# A Nanobody Against a Bacteriocin Immunity Protein

The target was a bacteriocin immunity protein from Lactobacillales: MMESQKAEEMMDQISQAYGDKEIQELPEVQKFLLVNAQLLEKTEACGLVATKICKEIALYAFSHQRSFPKALGELHSQLKHEAMKYDATAMAAILLPVWF

The starting binder was a nanobody (VHH): QVQLQESGGGLVQAGGSLRLSCAASGSIVSDNTNTWYRQAPGKQREWVATMISPRVKFYASSVEGRFTLSRDNAKNTVYLQMNSLKPEDTAVYYCNLLDEDGKYWGQGTQVTVSS

Predicted structure:
Amino acid sequence: MMESQKAEEMMDQISQAYGDKEIQELPEVQKFLLVNAQLLEKTEACGLVATKICKEIALYAFSHQRSFPKALGELHSQLKHEAMKYDATAMAAILLPVWF
Amino acid sequence: QVQLQESGGGLVQAGGSLRLSCAASGSIVSDNTNTWYRQAPGKQREWVATMISPRVKFYASSVEGRFTLSRDNAKNTVYLQMNSLKPEDTAVYYCNLLDEDGKYWGQGTQVTVSS
């Protein structure tokens, strides 16, 4: 798959999560999604962006276990493979408990 | 102080088009995140579209393919082009600007789509 096609698919995944009604009520989640969408547009660095998003999601899940948005878990699942390919230290991206 | 003024609303028949404008003063639209929300009577406010940059625009699934965000930096104005309008698009439309200091809202413009 060409890198630009992968970046377009990743942007669609970010956009879908951003539009979730629950996420629309969470300014801190909105903010990290928007920042990373802009980084993806500027650089097309899919591995880097996937890693950054998965780390932010893991941190959010750690502090919000009772109120974790389903759409954020879906985004993490969509991006974790790309994050793992990019960075050997992407263990933080897979630390999101399987039971979430 | 940041002020936002919406305009371009009105009455249009289903299938028609309108272009909403959001003119900003006190802050620069091109440096910031610009969002449109809408609220129909008796309903919660609904997110419509967000623009971070000319190339990064997100749309609610209910409007994707029909609505388009753009901006004119010289006029410091954001636009929402609304095509193929449906009665369910009837609402007061609000523009929103997020800068480093906070979120700012306009007063809204009414859009009414008749059958």

The site lay on the target's helices. Binder F58, in CDR2, covered a largely nonpolar patch formed by target M11, I14, S15, Y18, L34 and A37. Framework W47 rested against target Y18, G19 and Q24, while binder R55 formed a salt bridge with target E41. Residues are numbered sequentially along each chain, not by an antibody scheme.

All structures and binding effects were computed rather than measured. Each round mutated the best design so far, called the reference, and was judged against it.

## CDR2 and the surface around target Y18

Round 1 combined T33I and F58Q. Binder T33 had only grazed target L34, whereas F58 had spanned the nonpolar patch. Predicted affinity was far lower, and the variant could not be placed reliably. Trading an aromatic ring for a polar amide was the likely cause, though neither mutation was tested alone.

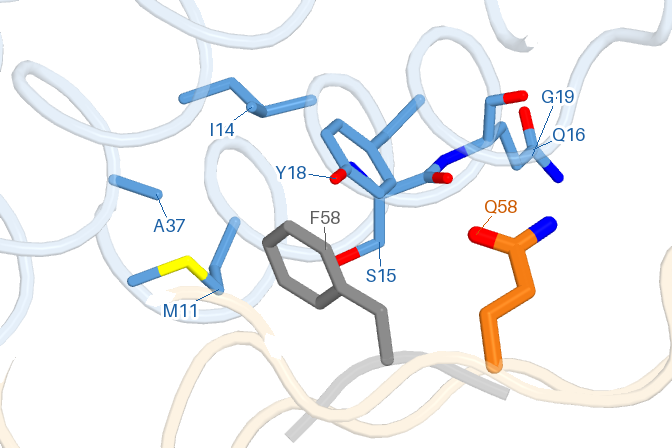
F58Q near target M11, I14 and Y18, with the old side chain gray, the new one orange and target residues blue. Here and below, any dashes link polar atoms that lie close in one sampled model; some don't hold up in repeat predictions, and the text doesn't count them.

Round 2 made T50R, at a threonine that lay against target Y18 and hydrogen-bonded to it. The variant was much less likely to bind, by the model. Arginine kept a hydrogen bond to Y18, but the binder shifted: F58 left target M11 and I14, and R55 exchanged target E41 for E44. The long side chain probably did not fit the original arrangement.

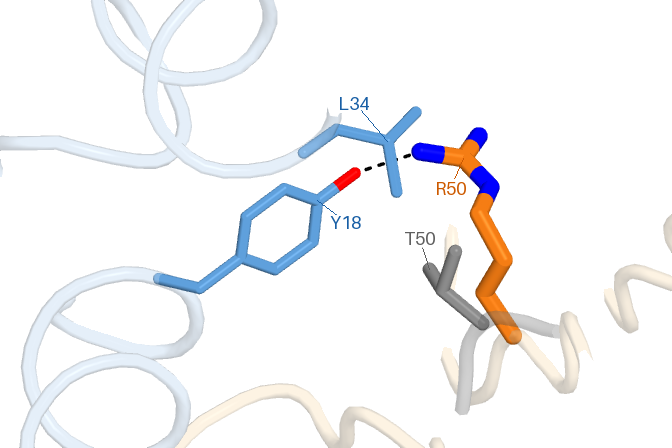
T50R beside target Y18 and L34.

Round 3 joined F58Q to S53N and R55H, replacing a serine that brushed target E41 and the arginine paired with it. The result was expected to be a far weaker binder. No dependable pose emerged, plausibly because both the ring and the salt bridge were gone.

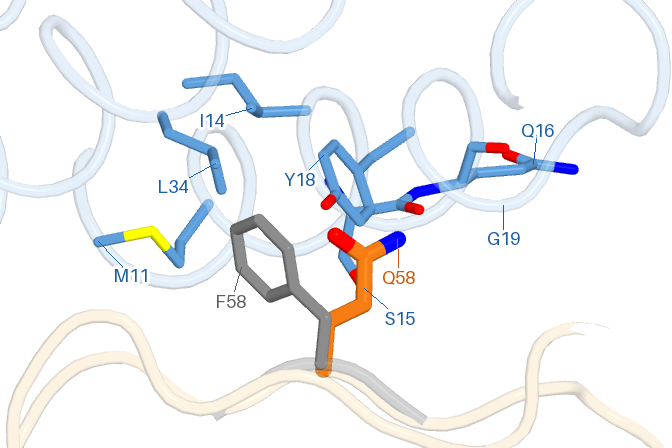
F58Q overlaid on the earlier pose, near target M11, Y18 and L34.

Round 4 tried F58W on the nonpolar patch. Predicted affinity was essentially unchanged, so the starting design remained the reference. Tryptophan kept the phenylalanine's partners except target L34, which binder T33 now contacted. Binder Y37 and K103 gained hydrogen bonds to target Q30, while R55 lost its packing against target E41. The patch apparently tolerated a larger ring.

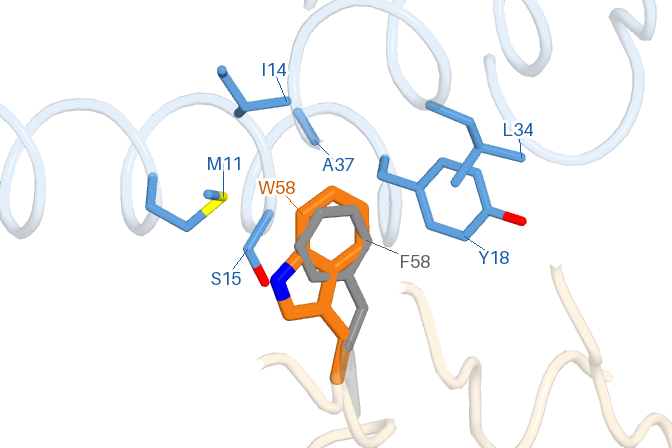
F58W among target M11, I14, Y18 and A37.

Round 5 paired T50I with F58I, changing both the hydrogen-bond partner of target Y18 and the ring beside it. The design was far inferior by the score and had no well-defined pose. Hydrophobicity alone seemed insufficient at this pair of positions.

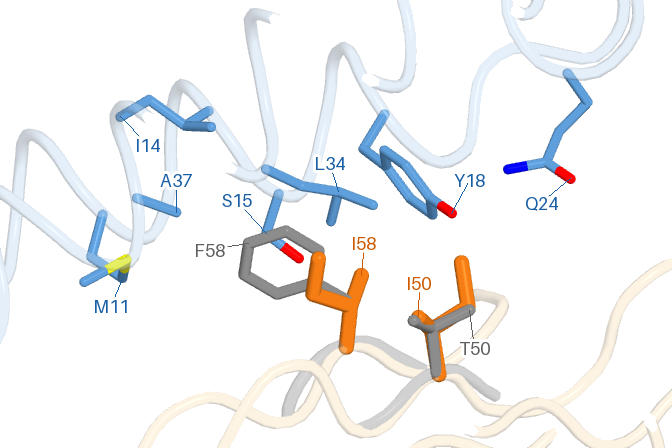
F58I and T50I overlaid on the earlier pose, near target I14, Y18 and L34.

Round 6 changed the same two neighbors of target Y18 through T50S and F58R. Predicted affinity fell steeply, and the binder's placement was uncertain. Serine retained a hydroxyl, so a charge on the nonpolar patch was the more likely problem.

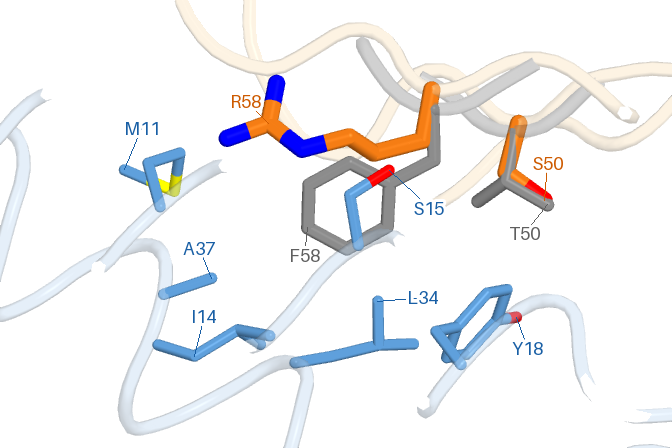
F58R and T50S overlaid on the earlier pose, near target M11, Y18 and A37.

## The loops along the target helix from Q30 to E41

Round 7 introduced T33I in CDR1 and K103D in CDR3, where the old residues had only skimmed target L34 and Q30, respectively. Predicted affinity was higher, and this design became the reference. I33 nestled against target L34 and Q38, while D103 had no stable partner. Binder I52 reached target A37 and S53 hydrogen-bonded to target E41, although T50 and R55 lost some packing. Better nonpolar coverage of target L34 may have helped, but the two mutations were not separated.

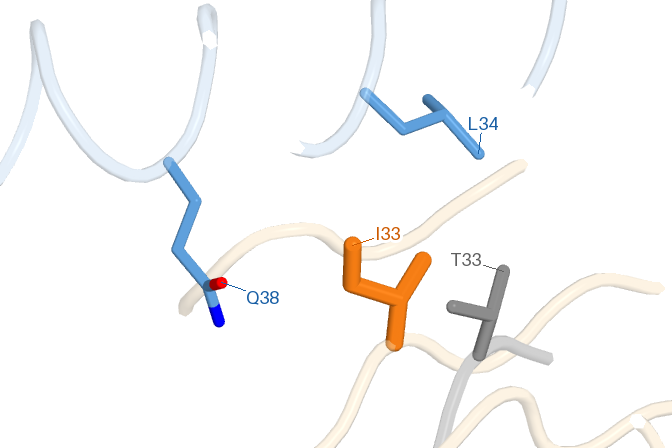
T33I beside target L34 and Q38.

Round 8 returned to F58W, with the phenylalanine still covering its patch. This time the variant was expected to be a stronger binder, and W58 was carried forward. The ring touched the same residues as in round 4, but now binder L98 met target L34, and D31 made a backbone hydrogen bond to target Q38. The value of tryptophan evidently depended on the surrounding sequence, perhaps through how the other loops settled.

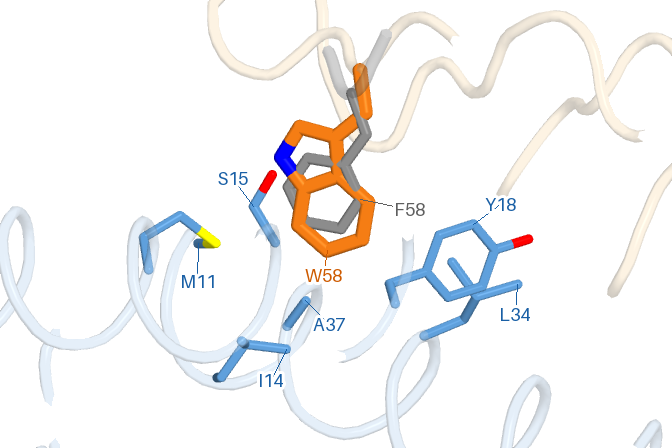
F58W among target M11, Y18, L34 and A37.

Round 9 combined S53H, D101Y and G102E. Binder S53 had hydrogen-bonded to target E41, while the other two had no lasting contacts. The variant was more likely to bind, by the model, and became the reference. H53 preserved the hydrogen bond, E102 stayed free, and Y101 spread over target K31, F32 and V35. Binder I52 also regained target L34. The new aromatic contact was the most visible explanation, although any of the three mutations could have contributed.

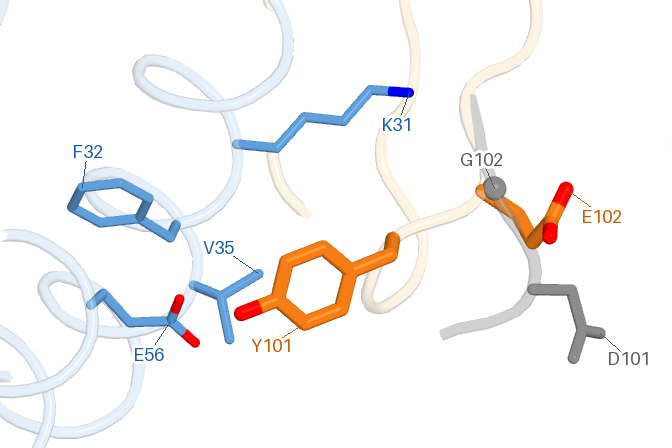
D101Y and G102E near target K31, F32 and V35, with the old binder overlaid on the new pose.

Round 10 made V56Y, at a valine touching target M11 and E41. The design was about equal by the score, and valine was retained. Tyrosine reached the same partners while binder I52 lost target L34, so the extra bulk seemed to add nothing.

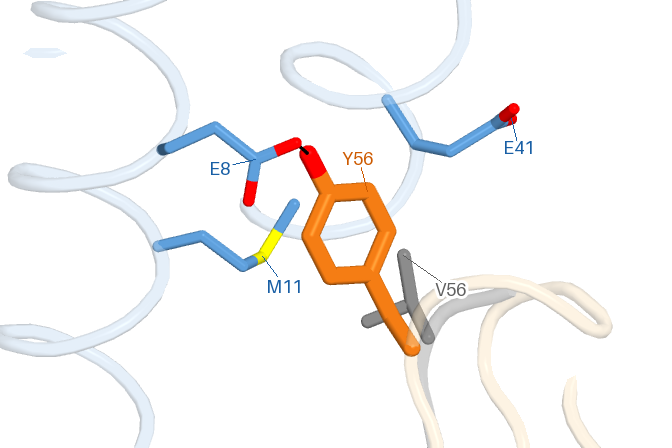
V56Y beside target E8, M11 and E41.

## Both sides of target L34

Round 11 brought together W58G, L98G and Y101F. W58 had covered the nonpolar patch, by now including target L34. L98 had touched target K31 and L34, and Y101 target K31, F32 and V35. Predicted affinity was far lower, with no trustworthy pose. The two glycines probably removed too much packing, obscuring any effect of Y101F.

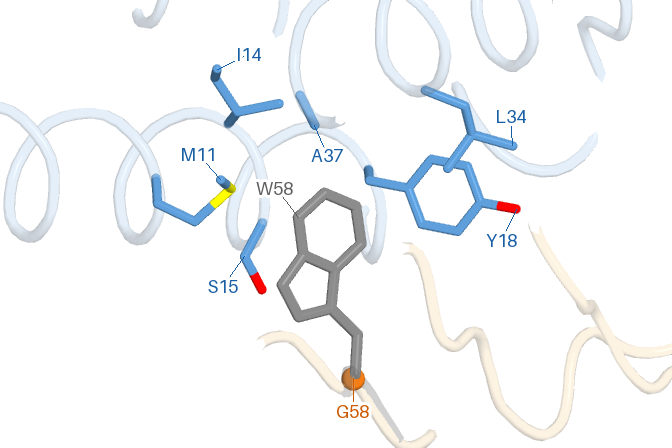
W58G overlaid on the earlier pose, near target M11, I14 and Y18.

Round 12 tested D31N and T50I. D31 had made the backbone hydrogen bond to target Q38, and T50 now only lightly touched target Y18 and L34. The variant was expected to be a much weaker binder. Yet N31 kept the bond and reached target K42, and I50 pressed against target Y18 and L34. Binder I52 gained a backbone hydrogen bond to target Q38, while V56 lost target M11. These contacts did not explain the decline.

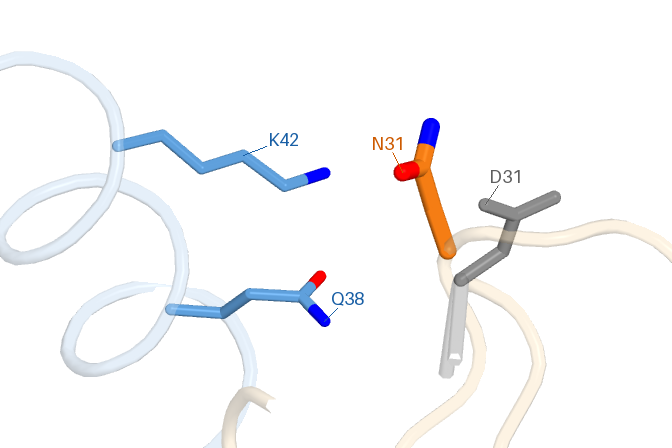
D31N beside target Q38 and K42.

Round 13 applied T50A, H53K and W58S, altering the light contact with target Y18, the hydrogen bond to target E41 and the ring on the patch. Binding was far less likely, by the model, and no clear pose was found. As before, loss of the aromatic at binder position 58 was the leading suspect.

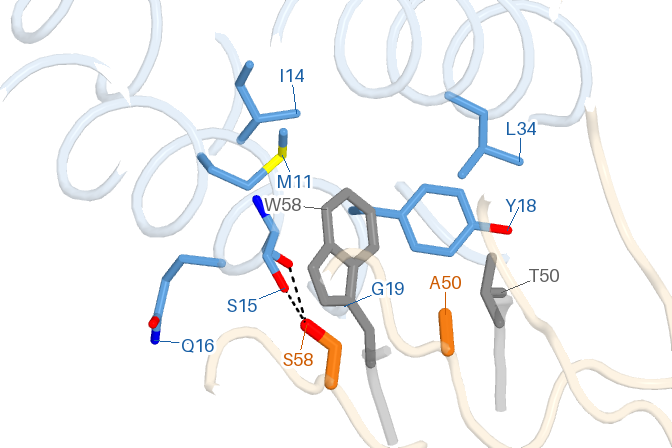
W58S and T50A near target M11, I14, Y18 and L34.

## CDR1, CDR3 and the surface around target K31 and V35

Round 14 combined I33S and Y101D. The isoleucine had contacted target L34 and Q38, and the tyrosine target K31, F32 and V35. The design was far inferior by the score. S33 kept only target L34, D101 made just a backbone hydrogen bond to target K31, and binder V56, W58 and L98 each lost a partner. Despite some gains elsewhere, the small polar residues probably covered this helix poorly.

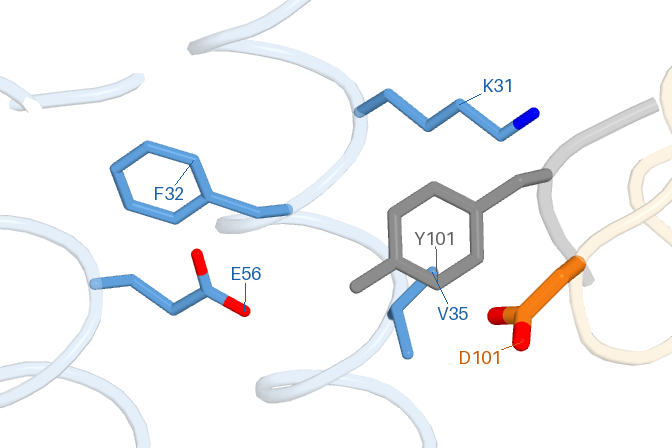
Y101D near target K31, F32 and V35.

Round 15 made I33W alone, at the same contact with target L34 and Q38. Predicted affinity dropped sharply. Tryptophan added target V35, and hydrogen bonds appeared elsewhere, but binder I52 and L98 lost target L34 and D31 lost its bond to target Q38. The large ring seemed to crowd out its neighbors.

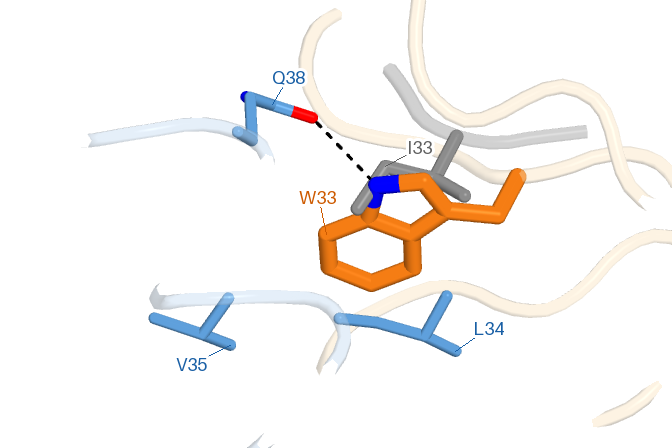
I33W beside target L34, V35 and Q38.

Round 16 tried D103L. Though unpaired when introduced, D103 lay against target K31 in the reference and formed a salt bridge with it. The variant was expected to be a far weaker binder. Leucine found no steady partner, and binder Y101 lost target F32, suggesting that the charge pair had helped position CDR3.

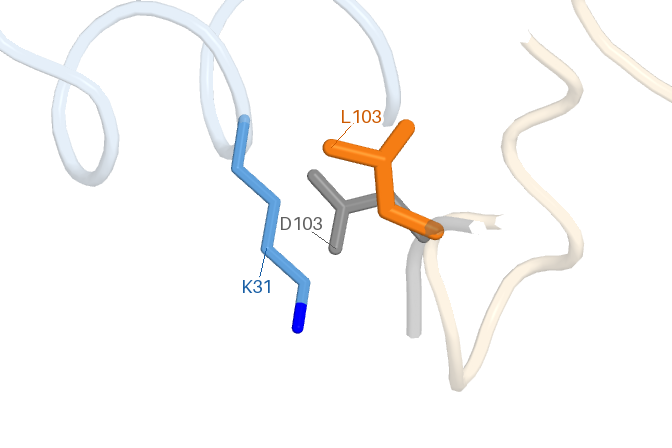
D103L beside target K31.

## The whole interface

The best design came from round 9 and carried T33I, S53H, F58W, D101Y, G102E and K103D. Its predicted affinity was far higher than that of the starting nanobody, and its interface was modelled with confidence.

Its sequence was: QVQLQESGGGLVQAGGSLRLSCAASGSIVSDNINTWYRQAPGKQREWVATMIHPRVKWYASSVEGRFTLSRDNAKNTVYLQMNSLKPEDTAVYYCNLLDEYEDYWGQGTQVTVSS

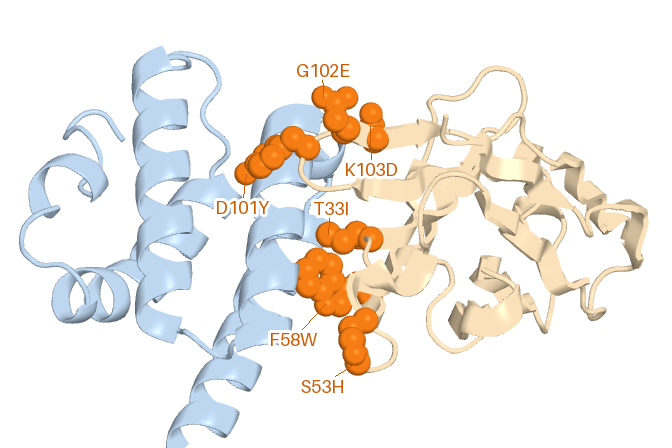
The final complex, with the target pale blue, the binder pale orange and the side chains that differ from the start as orange spheres.

The predictions favored an aromatic residue at binder position 58, preferably tryptophan in the final context, over the patch around target M11, I14 and Y18. They favored medium-sized aliphatic residues (I33, I52 and L98) around target L34, and a design with Y101 across target K31, F32 and V35. Binder W47 and V56 completed the packing.

The favored polar contacts were an acidic residue at binder position 103 facing target K31, a hydrogen-bonding residue at 53 and a positive charge at 55 facing target E41, and a backbone hydrogen bond between binder D31 and target Q38.

Single mutations argued against arginine at binder position 50, tryptophan at 33 and leucine at 103. Every design that replaced T50 or removed the ring at 58 also had much lower predicted affinity, as did the one changing both 33 and 101 to small polar residues, though most of that evidence came from combined mutations.